The binder covers a mostly helical surface of its target, a DUF86 domain-containing protein from Thermoprotei. This surface combines a patch of hydrophobic side chains with many charged ones, and it takes in the loop at the end of the target's chain. The binder meets it with two helices, the first of which supplies most of the contact.

Target sequence: MGKIEYLLKLIDENLRLLDAKLEETTAEKLVDDPFALNSVLHILQISAQALIDLASHVAAEAGLGVVEKYSSIPVLLAEKEVLDRDRAVLFRKIIGFRHVVVHGYAKVSKRLVLKILEERKYRDILDIALRIAEWAMDKGLDP

Starting binder sequence: QKYAGRREREEYIALFRFFFKAFQRYLKKYAKSKAAGNPKKTKKAYKKLKSLAEALKKAKKLLQ

Predicted complex (target, then binder):
Amino acid sequence: MGKIEYLLKLIDENLRLLDAKLEETTAEKLVDDPFALNSVLHILQISAQALIDLASHVAAEAGLGVVEKYSSIPVLLAEKEVLDRDRAVLFRKIIGFRHVVVHGYAKVSKRLVLKILEERKYRDILDIALRIAEWAMDKGLDP
Amino acid sequence: QKYAGRREREEYIALFRFFFKAFQRYLKKYAKSKAAGNPKKTKKAYKKLKSLAEALKKAKKLLQ
């Protein structure tokens, strides 16, 4: 299985877990239950990491540059016209959220997580991933 | 919700499109390597086609 194919599947499958869970219960109940909140944060973190890995892989394979900081990846992709500016801003926010989840779990805003779930904002991760993957396909990169 | 379903449908269409383009590319690679008599590359391309066919089937189901 190609790396782009694998990462798209991973993102899609994890985000669909959130979709399915929100059909069974409310975002508020998920956030208010520590066990459920941990599961939600893990799913979001895995999905955000997969997006970062996809973007890094595409940038390297297309010769766009090697970035040492995750936060530099969206800027590079916007400069190279892989992503429009709005998506690059969203991608940078996703990276920032993932950083807090990984390094500052106790500081994660429950209100922000509630908004992410209620508004299905986690779908932005897949939307950005698809734009990057489509660009890569058009450039002839291995899927 | 009707609005939420529309966004998800557009994303599933994009997933299908990506996997379809990948499938077409590996179909050409399969044909080329088979014509060249390269069994190692032919087998590798075939495994990719099987994986992509499963991905296409799943993506199509999500659109239904």

Every structure and outcome here reflects a computed picture of the interface, and none comes from an experiment. Each step makes one or more changes to the parent sequence, meaning the best binder found up to that point.

## Step 1: Position 19

What happens when binder Phe19, in the first helix, changes to Tyr? The result is a large predicted loss. Phe lies against target Glu5 and Lys9, while Tyr keeps only Glu5. Farther away, binder Tyr26 and Lys48 lose their bonds to target Asp142, so the added hydroxyl may shift how this binder sits. Phe19 stays for the next step.

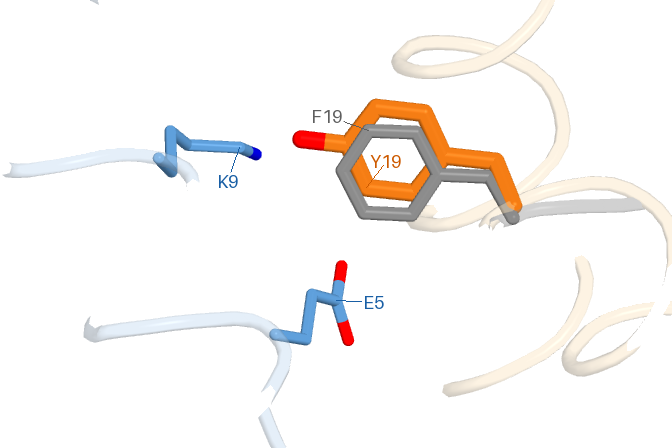
Binder Phe19 to Tyr, with the old side chain in gray, the new one in orange, and target Glu5 and Lys9 in blue. The close-ups each come from a single predicted structure, whose polar contacts are dashed; the discussion ignores those that don't recur across predictions.

## Step 2: Position 26

How does Tyr26 to His, farther along the first helix, fare? It is expected to hurt. Tyr hydrogen-bonds to target Asp142 and rests on Pro143, whereas His bonds to target Glu5 instead. Binder Lys48 and Ser51 also lose their polar links to the target. The shorter ring seems less able to hold the target's terminal loop, and the change is dropped.

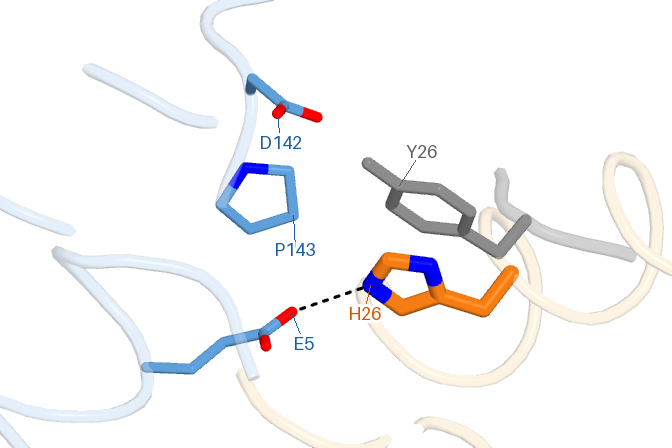
Binder Tyr26 to His, beside target Glu5, Asp142 and Pro143.

## Step 3: Position 21

Does Lys21 to Arg, which keeps a positive charge in the first helix, make a difference? It is predicted to improve binding. Both residues lie against target Met137 and form a salt bridge with Asp138, so the contacts alone do not explain the gain. Arginine's broad guanidinium group may pair better with the carboxylate. Arg21 joins the parent sequence.

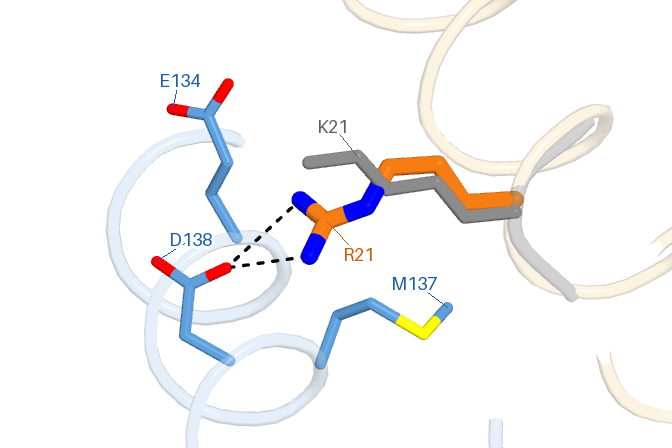
Binder Lys21 to Arg, with target Glu134, Met137 and Asp138.

## Step 4: Position 11

What follows from changing Glu11 to Gln in the first helix? This brings a large predicted gain. Glu forms a salt bridge with target Arg123 but also sits near the negative charge of target Asp127. Gln hydrogen-bonds to both the side chain and backbone of that arginine and lies against target Leu126 and Leu130. The neutral amide probably relieves repulsion while preserving a polar link. Gln11 is carried forward.

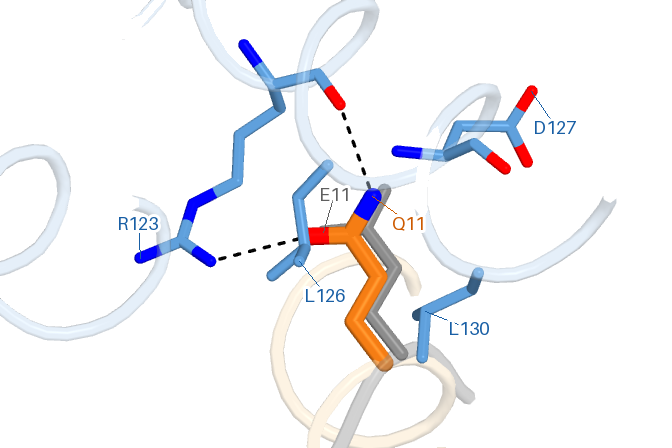
Binder Glu11 to Gln, among target Arg123, Leu126, Asp127 and Leu130.

## Step 5: Positions 1, 8, 11 and 18

What if Gln1 to Met, in the opening loop, accompanies Glu8 to Asp, Gln11 to His and Phe18 to Leu in the first helix? The set is predicted to be strongly deleterious.

Binder Phe18 spans target Ile4, Leu8, Ala133, Met137 and Pro143, while the smaller Leu reaches only target Leu8, Ala133 and Glu134. Binder His11 still bonds to the side chain of target Arg123 but no longer to its backbone. Binder Asp8 gains a salt bridge to that arginine, and the new Met finds no lasting partner. Poorer hydrophobic coverage is a plausible cause, though no change is tested alone. All are discarded.

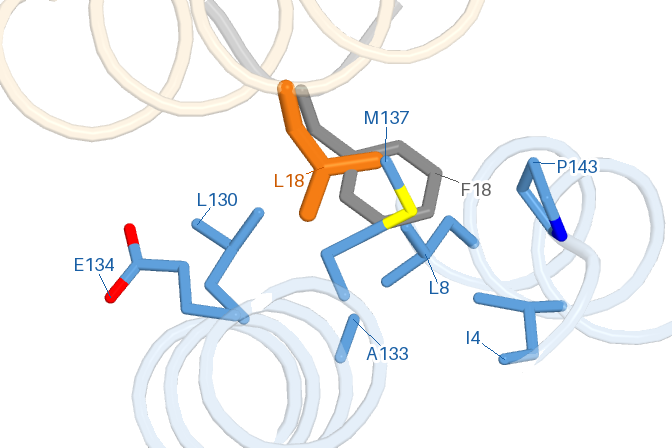
Binder Phe18 to Leu, with target residues including Ile4, Leu8, Ala133, Met137 and Pro143.

## Step 6: Position 14

How does the interface respond to Ala14 to Pro? The change is predicted to impair binding. Either residue touches target Leu130, but binder Gln11 loses its own contact with that leucine. Proline lacks the backbone hydrogen that a helix uses for bonding, so it may distort the first helix. The parent sequence is unchanged.

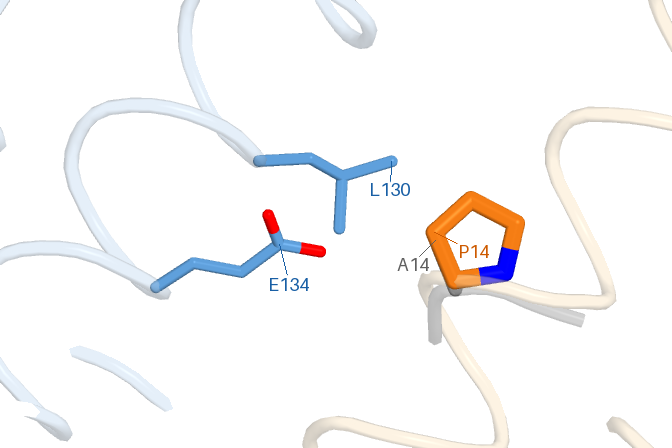
Binder Ala14 to Pro, near target Leu130 and Glu134.

## Step 7: Positions 11, 14, 17 and 19

What comes of combining Gln11 to Arg, Ala14 to Glu, Arg17 to Asn and Phe19 to Leu, all in the first helix? Together they are expected to hurt badly. In the parent sequence, these positions reach from target Arg123 across Leu130 to Glu5 and Lys9. The altered binder cannot be placed reliably, so its contacts are unknown. Arg near target Arg123 and Glu near target Asp127 could both meet repulsion, but that is conjecture. None is kept.

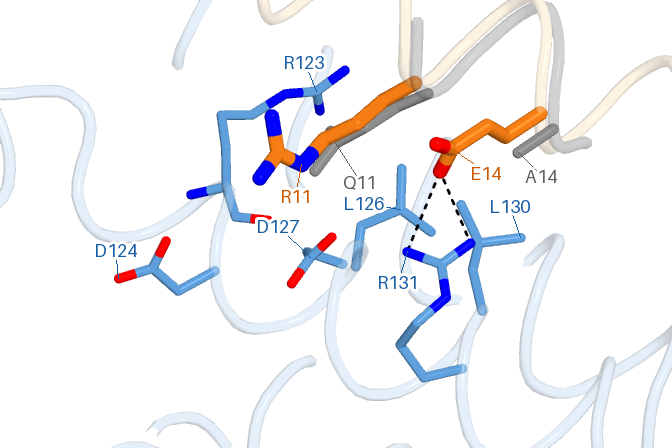
Binder Gln11 to Arg and Ala14 to Glu, with target residues including Arg123, Asp127 and Leu130.

## Step 8: Position 52

In the second helix, what does Leu52 to Asp do? It gives a predicted loss. Leu rests against target Glu5, whereas Asp places a negative charge beside that acidic side chain. Neighboring binder Ser51 also loses its hydrogen bond to the same glutamate. Repulsion is the likely explanation, and Leu52 remains.

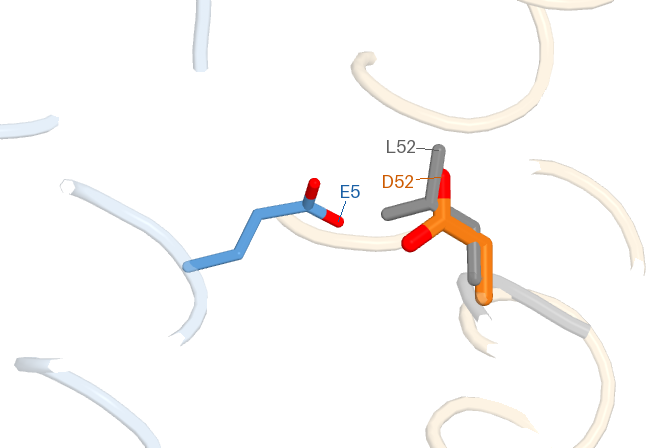
Binder Leu52 to Asp, next to target Glu5.

## Step 9: Positions 11, 18, 22 and 55

How do Gln11 to Gly, Phe18 to Tyr and Ala22 to Ser in the first helix fare alongside Ala55 to Gly in the second? The predicted loss is large.

Binder Gly11 gives up the hydrogen bonds to target Arg123. Binder Tyr18 picks up target Leu130 and Glu134 but leaves Ile4 and Pro143. Binder Ser22 trades contact with target Pro143 for a hydrogen bond to Glu5, and position 55 loses an already faint contact. The glycines may also loosen the helices. These effects cannot be separated, and the whole set is dropped.

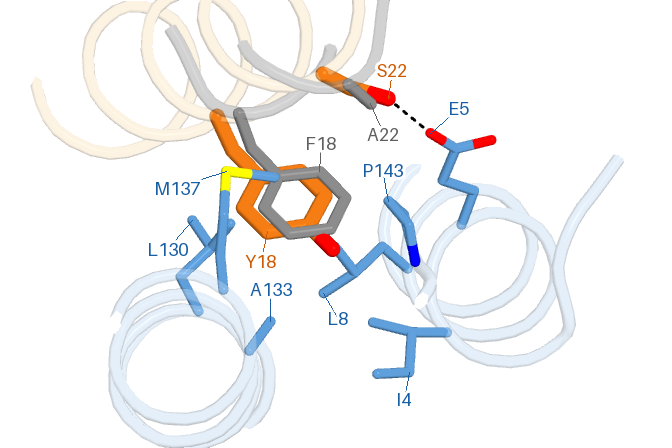
Binder Phe18 to Tyr and Ala22 to Ser, with target residues including Ile4, Glu5, Met137 and Pro143.

## Step 10: Position 58

What is the effect of Lys58 to Ala in the second helix? It is predicted to be neutral. In the parent sequence, Lys only brushes target Glu13, and Ala makes no consistent contact. Such a loose pairing of charges probably contributes little. Lys58 is retained.

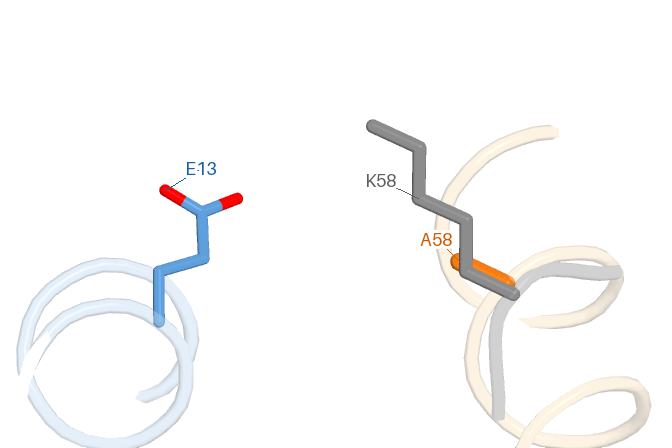
Binder Lys58 to Ala, with target Glu13.

## Step 11: Position 15

Does it matter if Leu15 changes to Val, midway along the first helix? It is predicted to impair binding severely. Leu touches target Leu8, Asp12 and Leu130, while Val touches target Asp12 and Leu126. Contacts shift elsewhere too: binder Lys48 switches from target Asp142 to Glu5, and binder Ser51 loses its hydrogen bond. Valine branches close to the backbone and suits helices less well, which may alter how the binder settles. Leu15 stays.

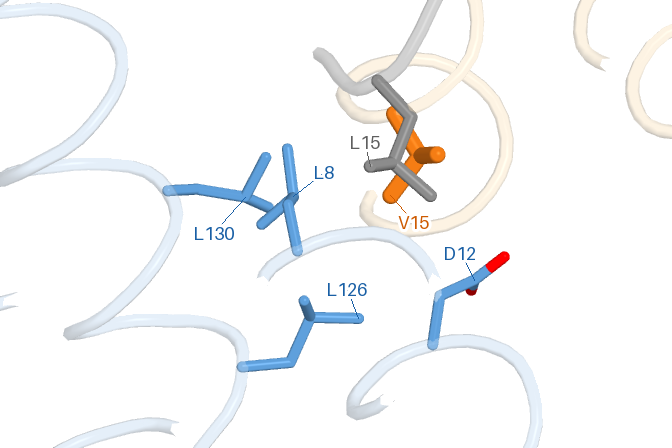
Binder Leu15 to Val, among target Leu8, Asp12, Leu126 and Leu130.

## Step 12: Positions 14, 19, 48 and 59

What happens with Ala14 to Arg and Phe19 to Tyr in the first helix, plus Lys48 to Arg and Ala59 to Val in the second? The combination is predicted to be beneficial.

Binder Arg14 still touches target Leu130 and adds salt bridges to Asp127 and Glu134, along with a bond to the Asp127 backbone, although it comes near target Arg87. Binder Arg48 keeps the bridge to target Asp142, adds one to Glu5, touches Met1 and bonds to the backbone of Pro143. Binder Tyr19 again lacks the contact with target Lys9, and binder Val59 has no stable partner.

Since Tyr19 alone is a large predicted loss in step 1, the arginines plausibly drive the gain by engaging acidic residues, but neither is tested separately. All four changes enter the parent sequence.

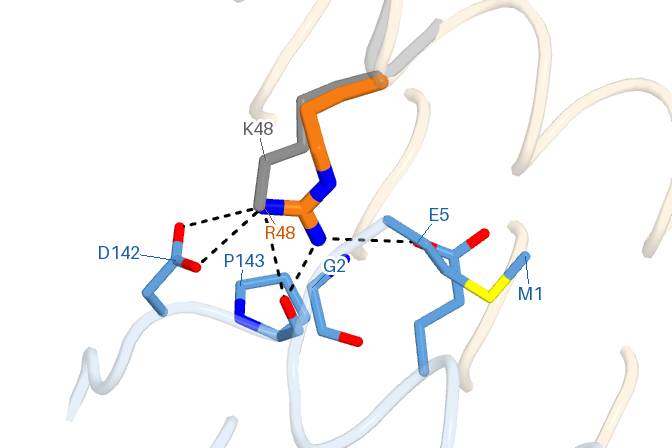
Binder Lys48 to Arg, with target Met1, Gly2, Glu5, Asp142 and Pro143.

## Step 13: Position 15

How does this parent sequence respond to Leu15 to Ala? Predicted binding is about the same. Ala leaves target Leu8 and Asp12 and only grazes Leu130, so leucine's contacts appear dispensable here. Valine's earlier cost may therefore come from its shape more than from lost bulk, or the newer parent sequence may be more forgiving. Leu15 is kept.

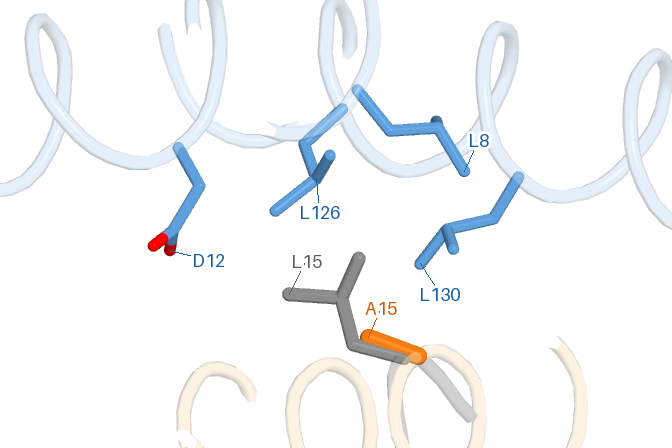
Binder Leu15 to Ala, with target Leu8, Asp12, Leu126 and Leu130.

## Step 14: Position 2

What does Lys2 to Arg do in the binder's opening loop? It is expected neither to help nor to hurt. Lys makes only glancing contact with target Glu23, and Arg forms nothing lasting, which suggests that the position lies outside the working interface. The change is not adopted.

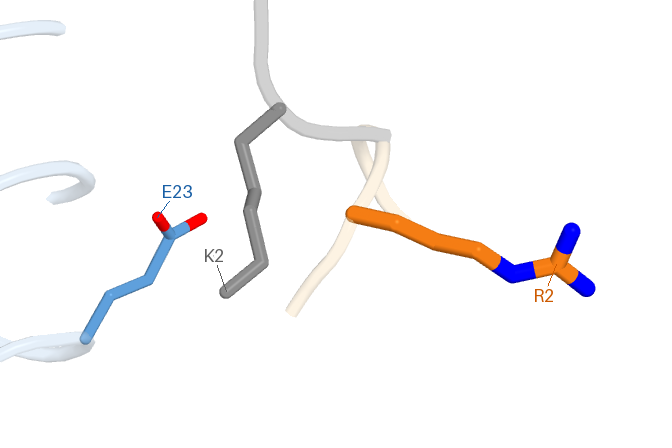
Binder Lys2 to Arg, with target Glu23.

## Step 15: Position 8

What results from Glu8 to Gly, early in the first helix? The change is predicted to be neutral. Glu rests on target Arg123 but lies near the like charge of target Asp19. Gly removes that charge and most of the packing, so benefit and cost may cancel. The binder keeps Glu8.

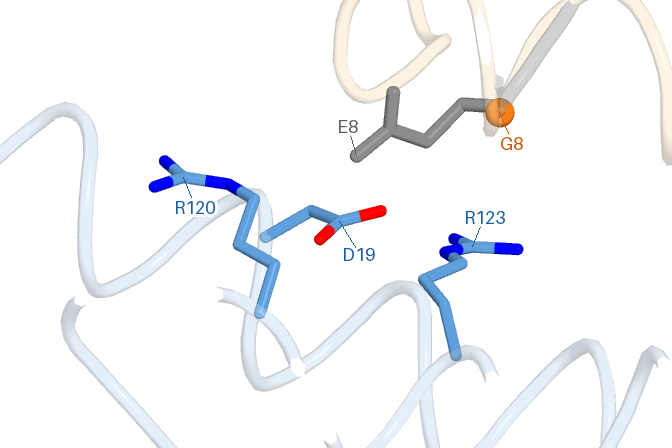
Binder Glu8 to Gly, near target Asp19, Arg120 and Arg123.

## Step 16: Position 1

How does Gln1 to Ala, at the tip of the opening loop, turn out? There is no clear predicted gain or loss. Gln scarcely reaches target Arg16 and Ala has no regular contact, so little seems to be at stake. Gln1 remains.

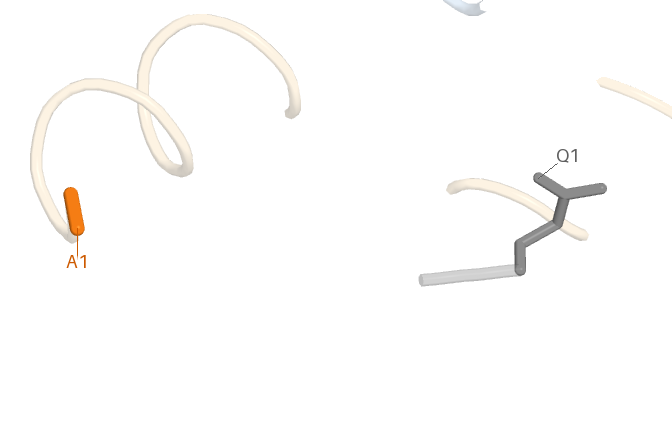
Binder Gln1 to Ala, with the old binder overlaid on the new pose and no target residue near enough to draw.

## The resulting design

The best design overall is the parent sequence from step 12, a large predicted gain over the start, with a confidently modelled interface. It carries Glu11 to Gln, Ala14 to Arg, Phe19 to Tyr, Lys21 to Arg, Lys48 to Arg and Ala59 to Val.

Final binder sequence: QKYAGRREREQYIRLFRFYFRAFQRYLKKYAKSKAAGNPKKTKKAYKRLKSLAEALKKVKKLLQ

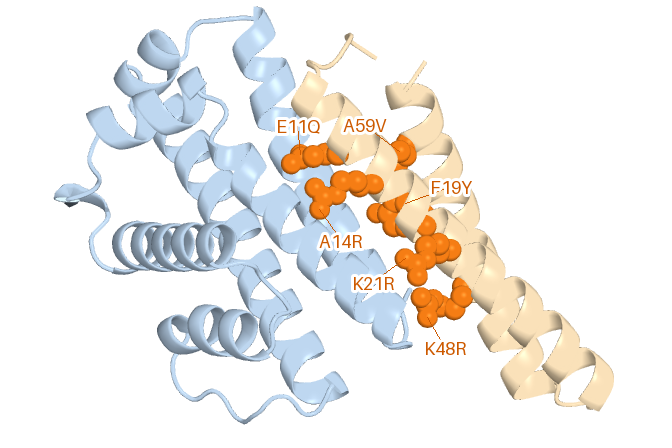
The whole final complex, with the target in pale blue, the binder in pale orange and side chains that differ from the start as orange spheres.

## What this target wants from a binder

The predictions favor a helix that covers the hydrophobic patch and offers positive charges to the acidic residues around it. The clearest evidence, from single changes, supports a neutral Gln at binder position 11, beside target Arg123 and Asp127, and Arg at 21, facing target Asp138. Arg at 14, toward target Asp127 and Glu134, and Arg at 48, toward target Glu5 and Asp142, are favored as part of a group.

The predictions also favor keeping binder Tyr26 against the target's terminal loop and an uncharged Leu52 against target Glu5. Binder Phe18 appears to anchor the hydrophobic patch, although its replacements come only with other changes. Binder position 15 accepts Leu or, in the final background, Ala, while positions 1, 2, 8 and 58 tolerate the single changes tried.

The choices to avoid, by these predictions, are acidic side chains at binder positions 11 and 52, Pro at 14, Val at 15 and His at 26. Tyr at 19 calls for caution: it is present in the best design, yet on its own it is predicted to impair binding sharply.